# Refining a minibinder against the antitoxin HicB

The target is the antitoxin HicB from Sanguibacter, or possibly one domain of it.

Target sequence: MTLYTADAVRDGRWWLLTVDGVGATQSRSLKDAPDAVRGLVSAMQDVDPSTVEVTIHPQIGTDLLEHVEAARESVVRAARLQADAAAQSRAAARELLSIGLTGKDIATILDVSPQRVSQLLAS

Starting binder, 63 residues: SELEEKVKEIAEEYSDFLKVYYSGGIFYFLLNAPGVPKVYLMASDKEELDRALYVIRKTRAKQ

Computed backbone of the complex, before any changes:
């Protein structure tokens, strides 16, 4: 397994893909870029494409990259908090059930739908 | 075909440093000559072929 990094630079409707020490290729989209780079590396270095791992670095400017990275980190942090809240809600719902409350009462106490209570208890 | 004829013209025009081959419905263009950047291109339709030719000419012009 060998990791290759390709710099992607926009040129019209195309991405120019450069791999240092190997060469260049192109793709229509960033989604297609890893496959294009695998083809480039396989052709230039005579390696099995299945051994080629690719990372694409879009060259879109430092300021924009920082904003994108901050946004992605915020999404990850929000997902973790949501998972923690769901775990706490499951634990609360199970404790309320253990003292004999109905799913309807649990939904009222937790301020969620009855369907959500069913999801929490169905673990 | 019209596509095949255009590819043939490109291969003849740039025979000094361009290799062309066909596999699985795709034309492949390999630039691997001394003094020019190494480039690997693919084309399966007219738009992609026009783009590949543009890149080939641009690469040659940088010599």
């Amino acid at each position: 397994m060998t990791l290759y990094t390709a710099d992607a630079v926009r040129d019209g409707r195309w991405w120019l893909l450069t791999v240092d020490g190997v060469g260049a290729t192109q793709s229509r989209s960033l989604k297609d870029a890893p496959d294009a780079v695998r083809g480039l590396v396989s052709a230039m270095q005579d390696v099995d494409p299945s051994t080629v791992e690719v990372t694409i670095h879009p060259q879109i400017g430092t300021d924009l990259l920082e904003h994108v990275e901050a946004a992605r980190e915020s999404v990850v942090r929000a997902a973790r908090l949501q998972a923690d809240a769901a775990a706490q809600s499951r634990a609360a719902a199970r404790e309320l059930l253990s003292i004999g409350l109905t799913g309807k009462d649990i939904a009222t106490i937790l301020d969620v739908s009855p369907q959500r209570v069913s999801q929490l208890l169905a673990s | 075909s019209e596509l095949e004829e255009k590819v043939k013209e490109i291969a003849e025009e740039y025979s000094d440093f361009l290799k062309v081959y066909y596999s699985g419905g795709i034309f492949y263009f390999l630039l691997n000559a001394p003094g020019v950047p190494k480039v690997y291109l693919m084309a399966s339709d007219k738009e992609e072929l026009d783009r590949a030719l543009y890149v080939i000419r641009k690469t040659r012009a940088k010599q």

The target's site spans strand residues (D11, W14, L16 and V22 to Q26), a helix face (A36, G39, L40, A43, M44) and the loop residues R13 and R28. All structures and binding outcomes here come from computation, not measurement. Each candidate carries mutations to the current lead, initially the starting binder.

## Candidate 1

What follows from L to V at position 30 and R to Y at position 51? Strand residue L30 rests against target M44. Helix residue R51 forms a salt bridge with target D11, packs against W14 and Q26, and hydrogen-bonds to Q26.

The calculation strongly disfavors the pair, finding no reliable binding arrangement. Losing arginine's charge may matter, though the shorter valine could contribute.

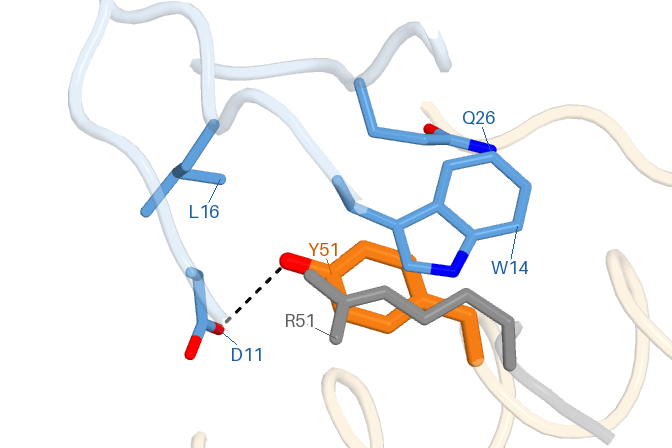
R to Y at position 51 beside target D11, W14, L16 and Q26, with the old side chain gray, the new one orange and target residues blue. Dashes in these pictures mark polar contacts in a single prediction; some don't hold up in repeat predictions, and the text doesn't count them.

## Candidate 2

How do M to V at position 42 and V to Q at position 55 fare? Strand residue M42 has no stable target contact, and helix residue V55 grazes target Q26.

The modelled interface deteriorates sharply, leaving the binder's placement uncertain. The sparse original contacts do not explain this.

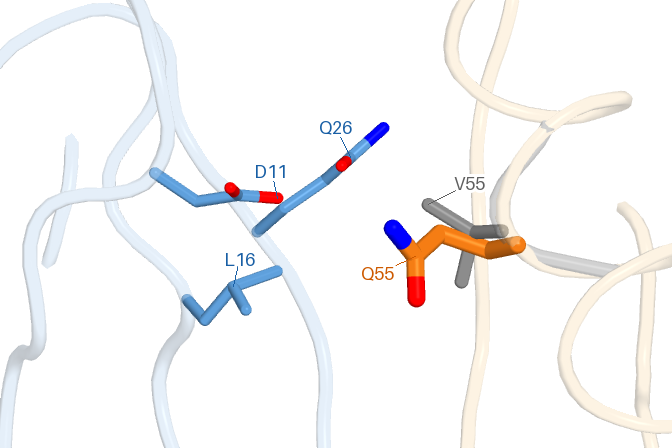
V to Q at position 55, overlaid on the lead's pose, near target D11, L16 and Q26.

## Candidate 3

What about K to R at position 6 and L to I at position 30? K6, in the first helix, makes no lasting target contact, while L30 meets target M44.

This pair is predicted to boost binding and becomes the current lead. I30 still meets M44 and R6 stays off the target, so the contacts reveal no cause.

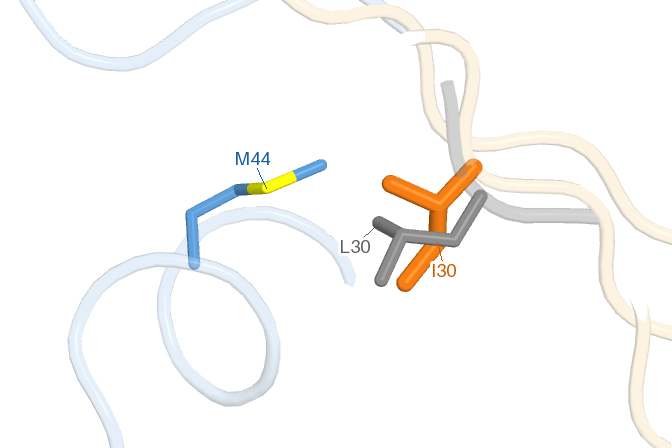
L to I at position 30 beside target M44.

## Candidate 4

What happens with R to Y at position 51 and Y to T at position 54? R51 engages target D11, W14 and Q26, and Y54 brushes D11.

The candidate is heavily disfavored by the calculation. Y51 packs against the same residues and hydrogen-bonds to D11, but cannot form a salt bridge, while T54 loses touch. Binder M42 gains a backbone hydrogen bond to target Q26, but binder L41 leaves Q26 and binder E48 loses target R28. Packing probably cannot replace arginine's charge.

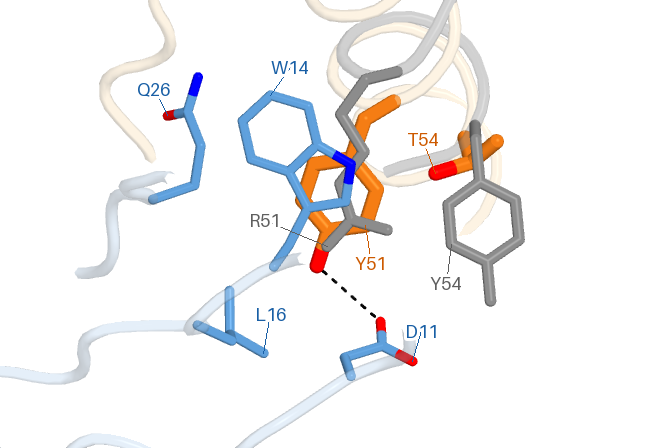
R to Y at position 51 and Y to T at position 54, with target D11, W14, L16 and Q26.

## Candidate 5

What comes of Y to L at position 40 and E to R at position 48? Strand residue Y40 makes backbone hydrogen bonds with target A24 and T25 and covers G39, L40 and A43. Helix residue E48 pairs with target R28.

Predicted binding diminishes greatly. The new leucine keeps the backbone bonds but packs only on target L40, and R48 merely skims target W14 and R28. The binder's I30 and E47 also lose target M44 and R13, respectively. Reduced coverage and charge repulsion are both plausible causes.

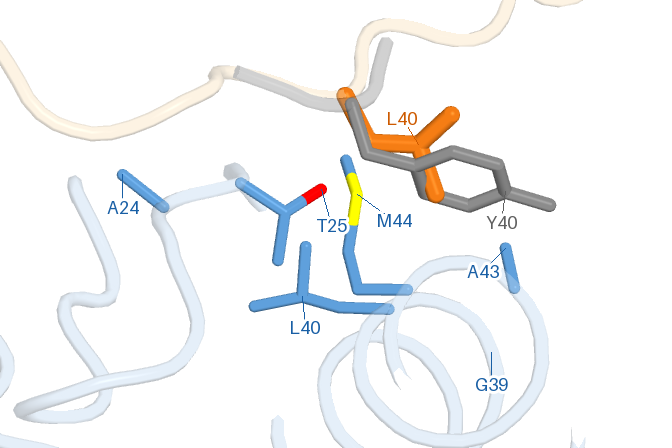
Y to L at position 40 among target A24, T25, G39, L40, A43 and M44.

## Candidate 6

How does the binder respond to P to M at position 37 and T to I at position 59? Neither loop residue P37 nor helix residue T59 contacts the target consistently.

The modelled interface deteriorates. M37 reaches target A24, I59 stays clear, and binder M42 gains target A36, but binder K58 loses its salt bridge to target D11. Removing proline may loosen the loop enough to outweigh the added packing.

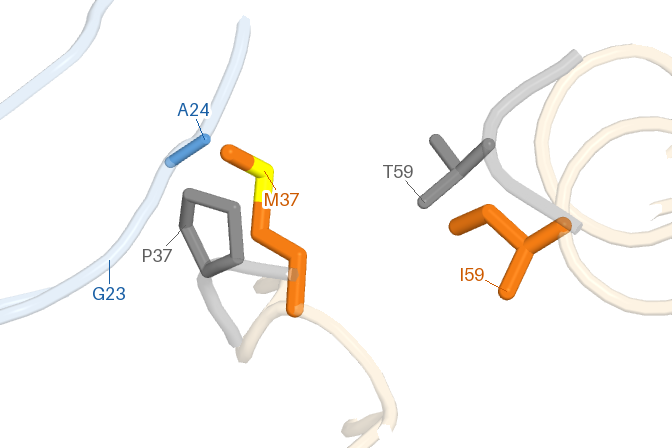
P to M at position 37 and T to I at position 59, with target G23 and A24.

## Candidate 7

What do E to L at position 48 and K to E at position 58 bring? E48 forms a salt bridge with target R28, and K58, on the same helix, with target D11.

They are predicted to diminish binding severely, and no dependable complex emerges. Neither replacement can keep its salt bridge, and E58 may repel D11.

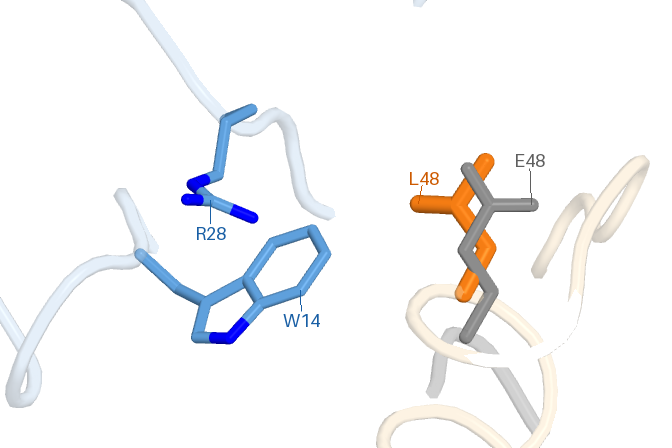
E to L at position 48 near target W14 and R28.

## Candidate 8

Where do E to R at position 47 and R to K at position 51 lead? Helix residue E47 pairs with target R13 and R28, while R51 engages D11, W14 and Q26.

The calculation disfavors this by a wide margin and cannot place the binder confidently. R47 would face like charges. Lysine stays positive but lacks arginine's flat, hydrogen-bonding head, so either mutation could be responsible.

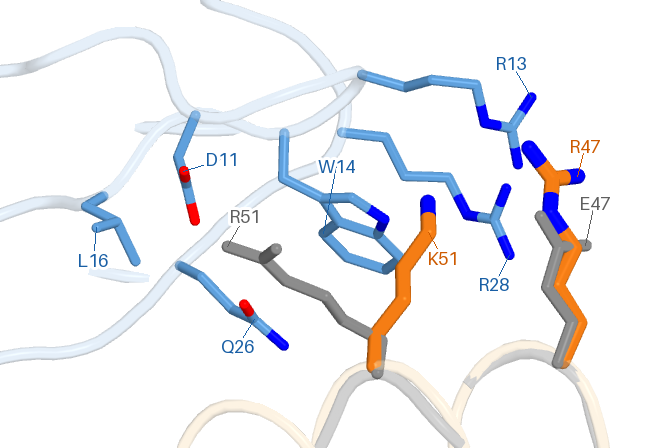
E to R at position 47 and R to K at position 51, overlaid on the lead's pose, with target D11, R13, W14, Q26 and R28.

## Candidate 9

What results from L to P at position 31 and M to V at position 42? Both are strand residues without steady target contacts.

The modelled interface deteriorates badly, with no trustworthy pose. Proline lacks a backbone NH and may disrupt the binder's sheet. However, V42 also appears in candidate 2 and remains a suspect.

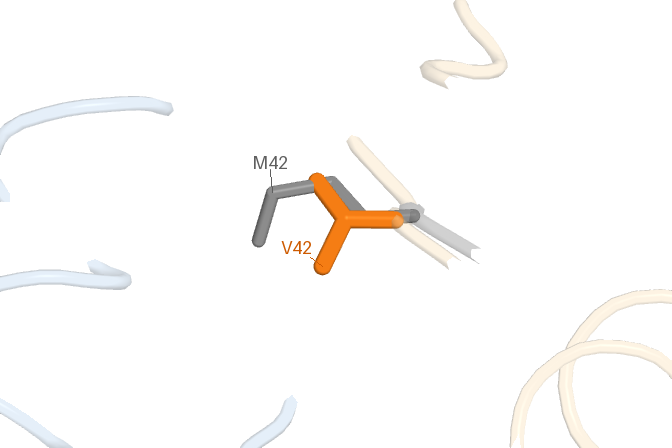
M to V at position 42, with no target residue close enough to draw.

## Candidate 10

What is the effect of K to F at position 38 and L to S at position 41? Loop residue K38 makes a backbone hydrogen bond with target A24 and leans on M44. Strand residue L41 packs against target Q26.

A steep fall in binding is predicted, and the docking is unresolved. Serine probably sacrifices packing, while phenylalanine may fit poorly where flexible lysine lay.

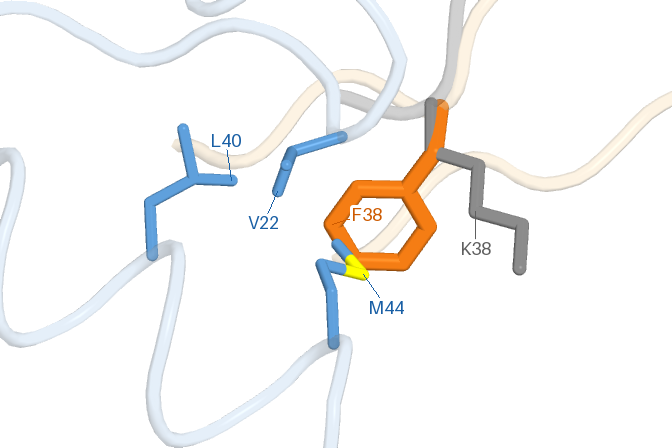
K to F at position 38, overlaid on the lead's pose, near target V22, L40 and M44.

## Candidate 11

How do P to I at position 37 and R to L at position 51 perform? P37 stays off the target, whereas R51 contacts D11, W14 and Q26.

The pair is strongly disfavored by the calculation, which settles on no convincing complex. Leucine offers neither charge nor side-chain hydrogen bonds, and the loop again loses its proline.

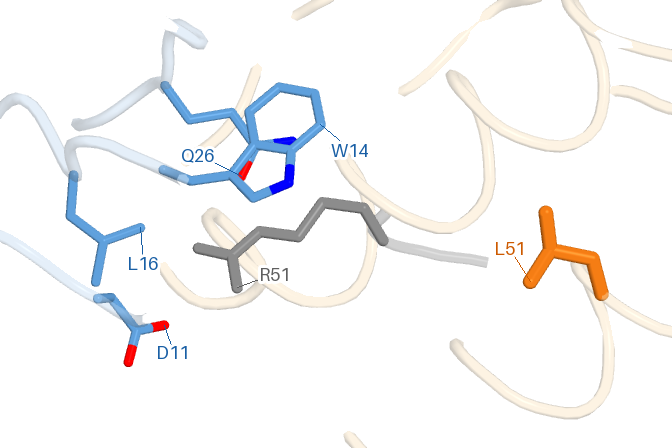
R to L at position 51, overlaid on the lead's pose, with target D11, W14, L16 and Q26.

## Candidate 12

What about Y to N at position 40 and E to Q at position 47? Y40 links the target's strand to its helix face, and E47 pairs with target R13 and R28.

These are predicted to diminish binding drastically, leaving no clear arrangement. Asparagine is probably too small and polar to cover the helix, and glutamine cannot form salt bridges.

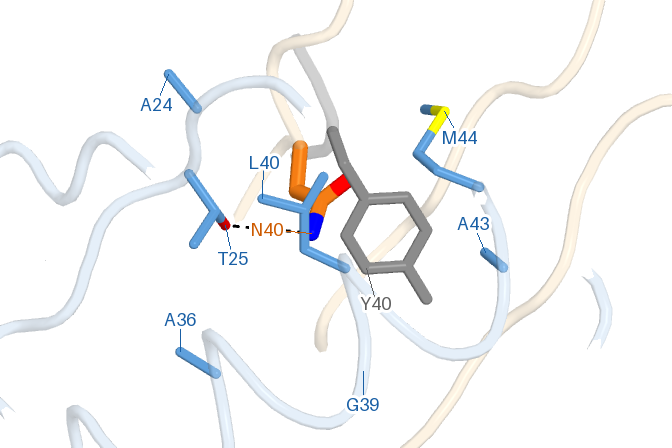
Y to N at position 40 among target A24, T25, A36, G39, L40, A43 and M44.

## Candidate 13

What follows L to Y at position 41 and V to P at position 55? L41 lies against target Q26, and V55 lightly touches target L16 and Q26.

The modelled interface deteriorates greatly, and the pose becomes unreliable. Proline may kink the binder's helix, and tyrosine may crowd Q26.

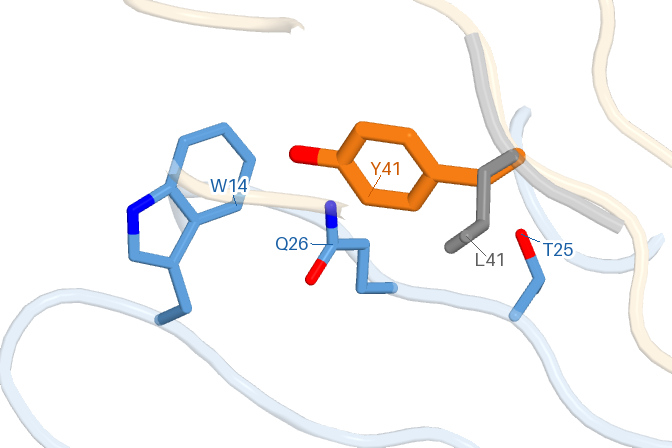
L to Y at position 41, overlaid on the lead's pose, near target W14, T25 and Q26.

## Candidate 14

What happens with R to A at position 51 and K to M at position 58? Both original residues form salt bridges with target D11, and R51 also contacts W14 and Q26.

Predicted binding drops far below the current lead's, without a credible complex. D11 loses its positive partners, and alanine is probably too short to reach W14.

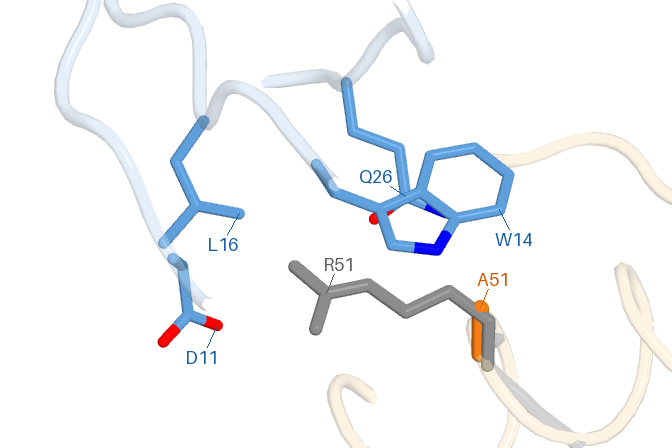
R to A at position 51, overlaid on the lead's pose, with target D11, W14, L16 and Q26.

## Candidate 15

How do L to P at position 31 and K to M at position 46 fare? Neither L31 nor helix residue K46 holds a target contact.

The calculation heavily disfavors them and leaves the binder's position in doubt. Shared with candidate 9, the strand proline is the likelier cause.

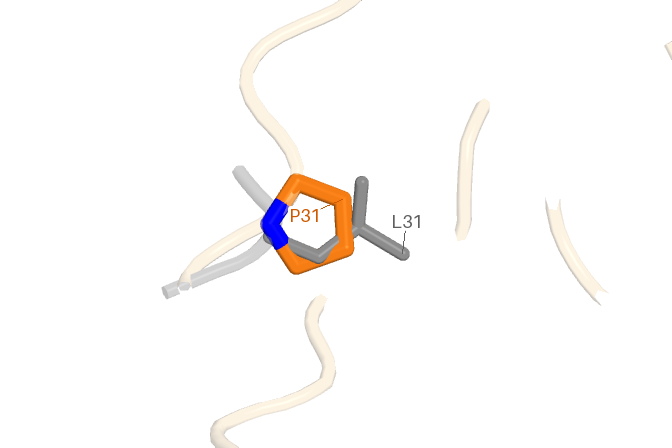
L to P at position 31, with no target residue within drawing range.

## Candidate 16

What comes of V to A at position 7 and T to V at position 59? These residues sit in different helices, neither in regular contact with the target.

The modelled interface improves, making this the current lead. Neither new residue engages the target, but binder N32, Y40 and M42 gain packing on target M44, T25 and A36, respectively. Binder I30 loses M44, and binder K58 loses target D11. A subtle shift in the fold may seat the sheet better.

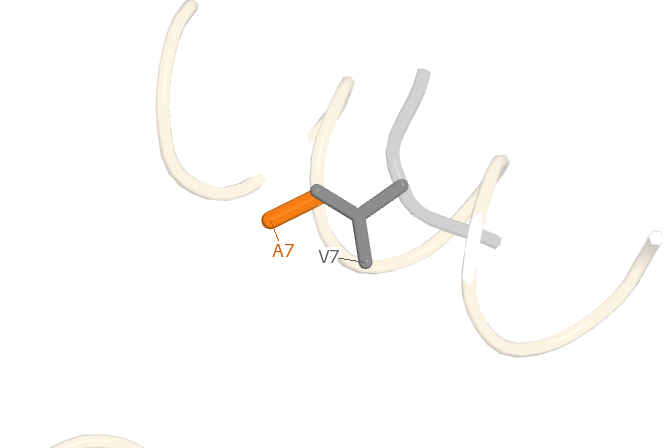
V to A at position 7, with no target residue near enough to show.

## Candidate 17

What do I to K at position 26 and L to A at position 31 do? On their shared strand, I26 has no stable target contact and L31 now grazes target M44.

The pair is predicted to diminish binding. K26 stays clear and A31 still grazes M44. Binder L41, V55 and K58 gain target T25, L16 and D11, respectively, while binder Y40 and M42 lose their packing on T25 and A36. Lysine may unsettle the sheet.

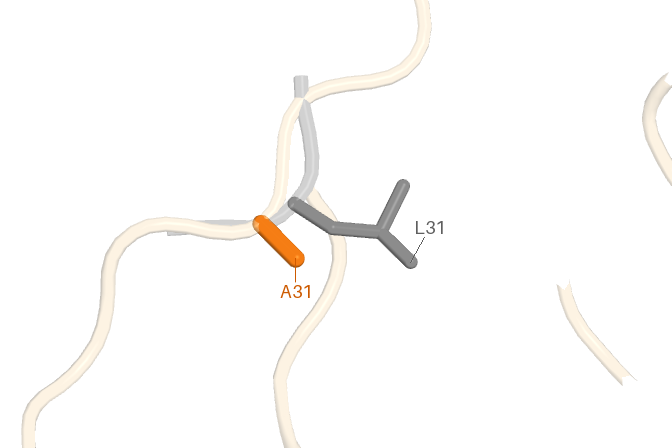
L to A at position 31, with no target residue close enough to appear.

## Candidate 18

What results from L to A at position 31 and V to I at position 55? L31 brushes target M44, and V55 brushes target Q26.

Predicted binding is essentially unchanged, and the current lead stays. A31 keeps its light contact, and I55 skims target L16 and Q26. Alanine seems tolerable, pointing to K26 as candidate 17's problem, unless I55 compensates here.

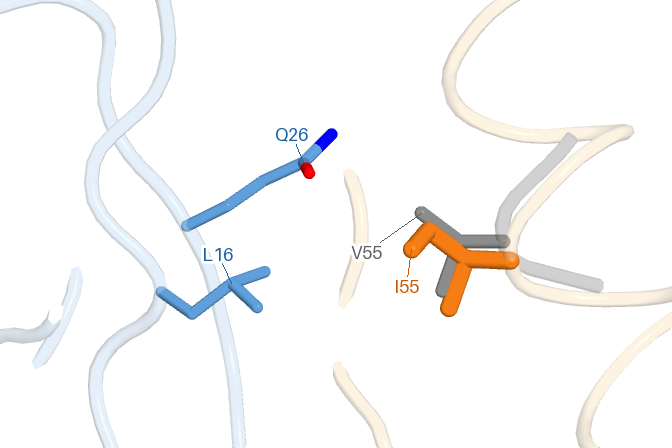
V to I at position 55 beside target L16 and Q26.

## What the target wants from a binder

Candidate 16 is the best overall, strongly favored over the start and with a confidently modelled interface. It carries K to R at position 6, V to A at position 7, L to I at position 30 and T to V at position 59.

Final sequence: SELEERAKEIAEEYSDFLKVYYSGGIFYFILNAPGVPKVYLMASDKEELDRALYVIRKVRAKQ

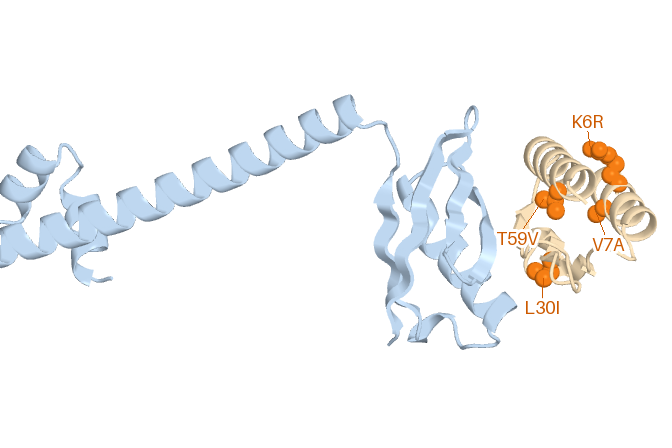
The final complex, with the target pale blue, the binder pale orange and side chains differing from the start as orange spheres.

Because mutations come in pairs, individual preferences are inferred. The predictions favor backbone pairing of binder K38 and Y40 with the target's strand at A24, and a large aromatic at position 40 to cover target G39, L40 and A43. Medium-sized hydrophobic side chains suit binder L41 and M42, against target Q26 and A36, while binder N32 and K38 pack on target M44.

The predictions also favor matched charges: acidic binder D45, E47 and E48 around target R28, and arginine at position 51 against target D11, W14 and Q26. They argue against replacing that arginine, shrinking Y40, neutralizing or reversing the acids at positions 47 and 48, removing the loop proline at 37, or putting proline into the binder's strand or helix.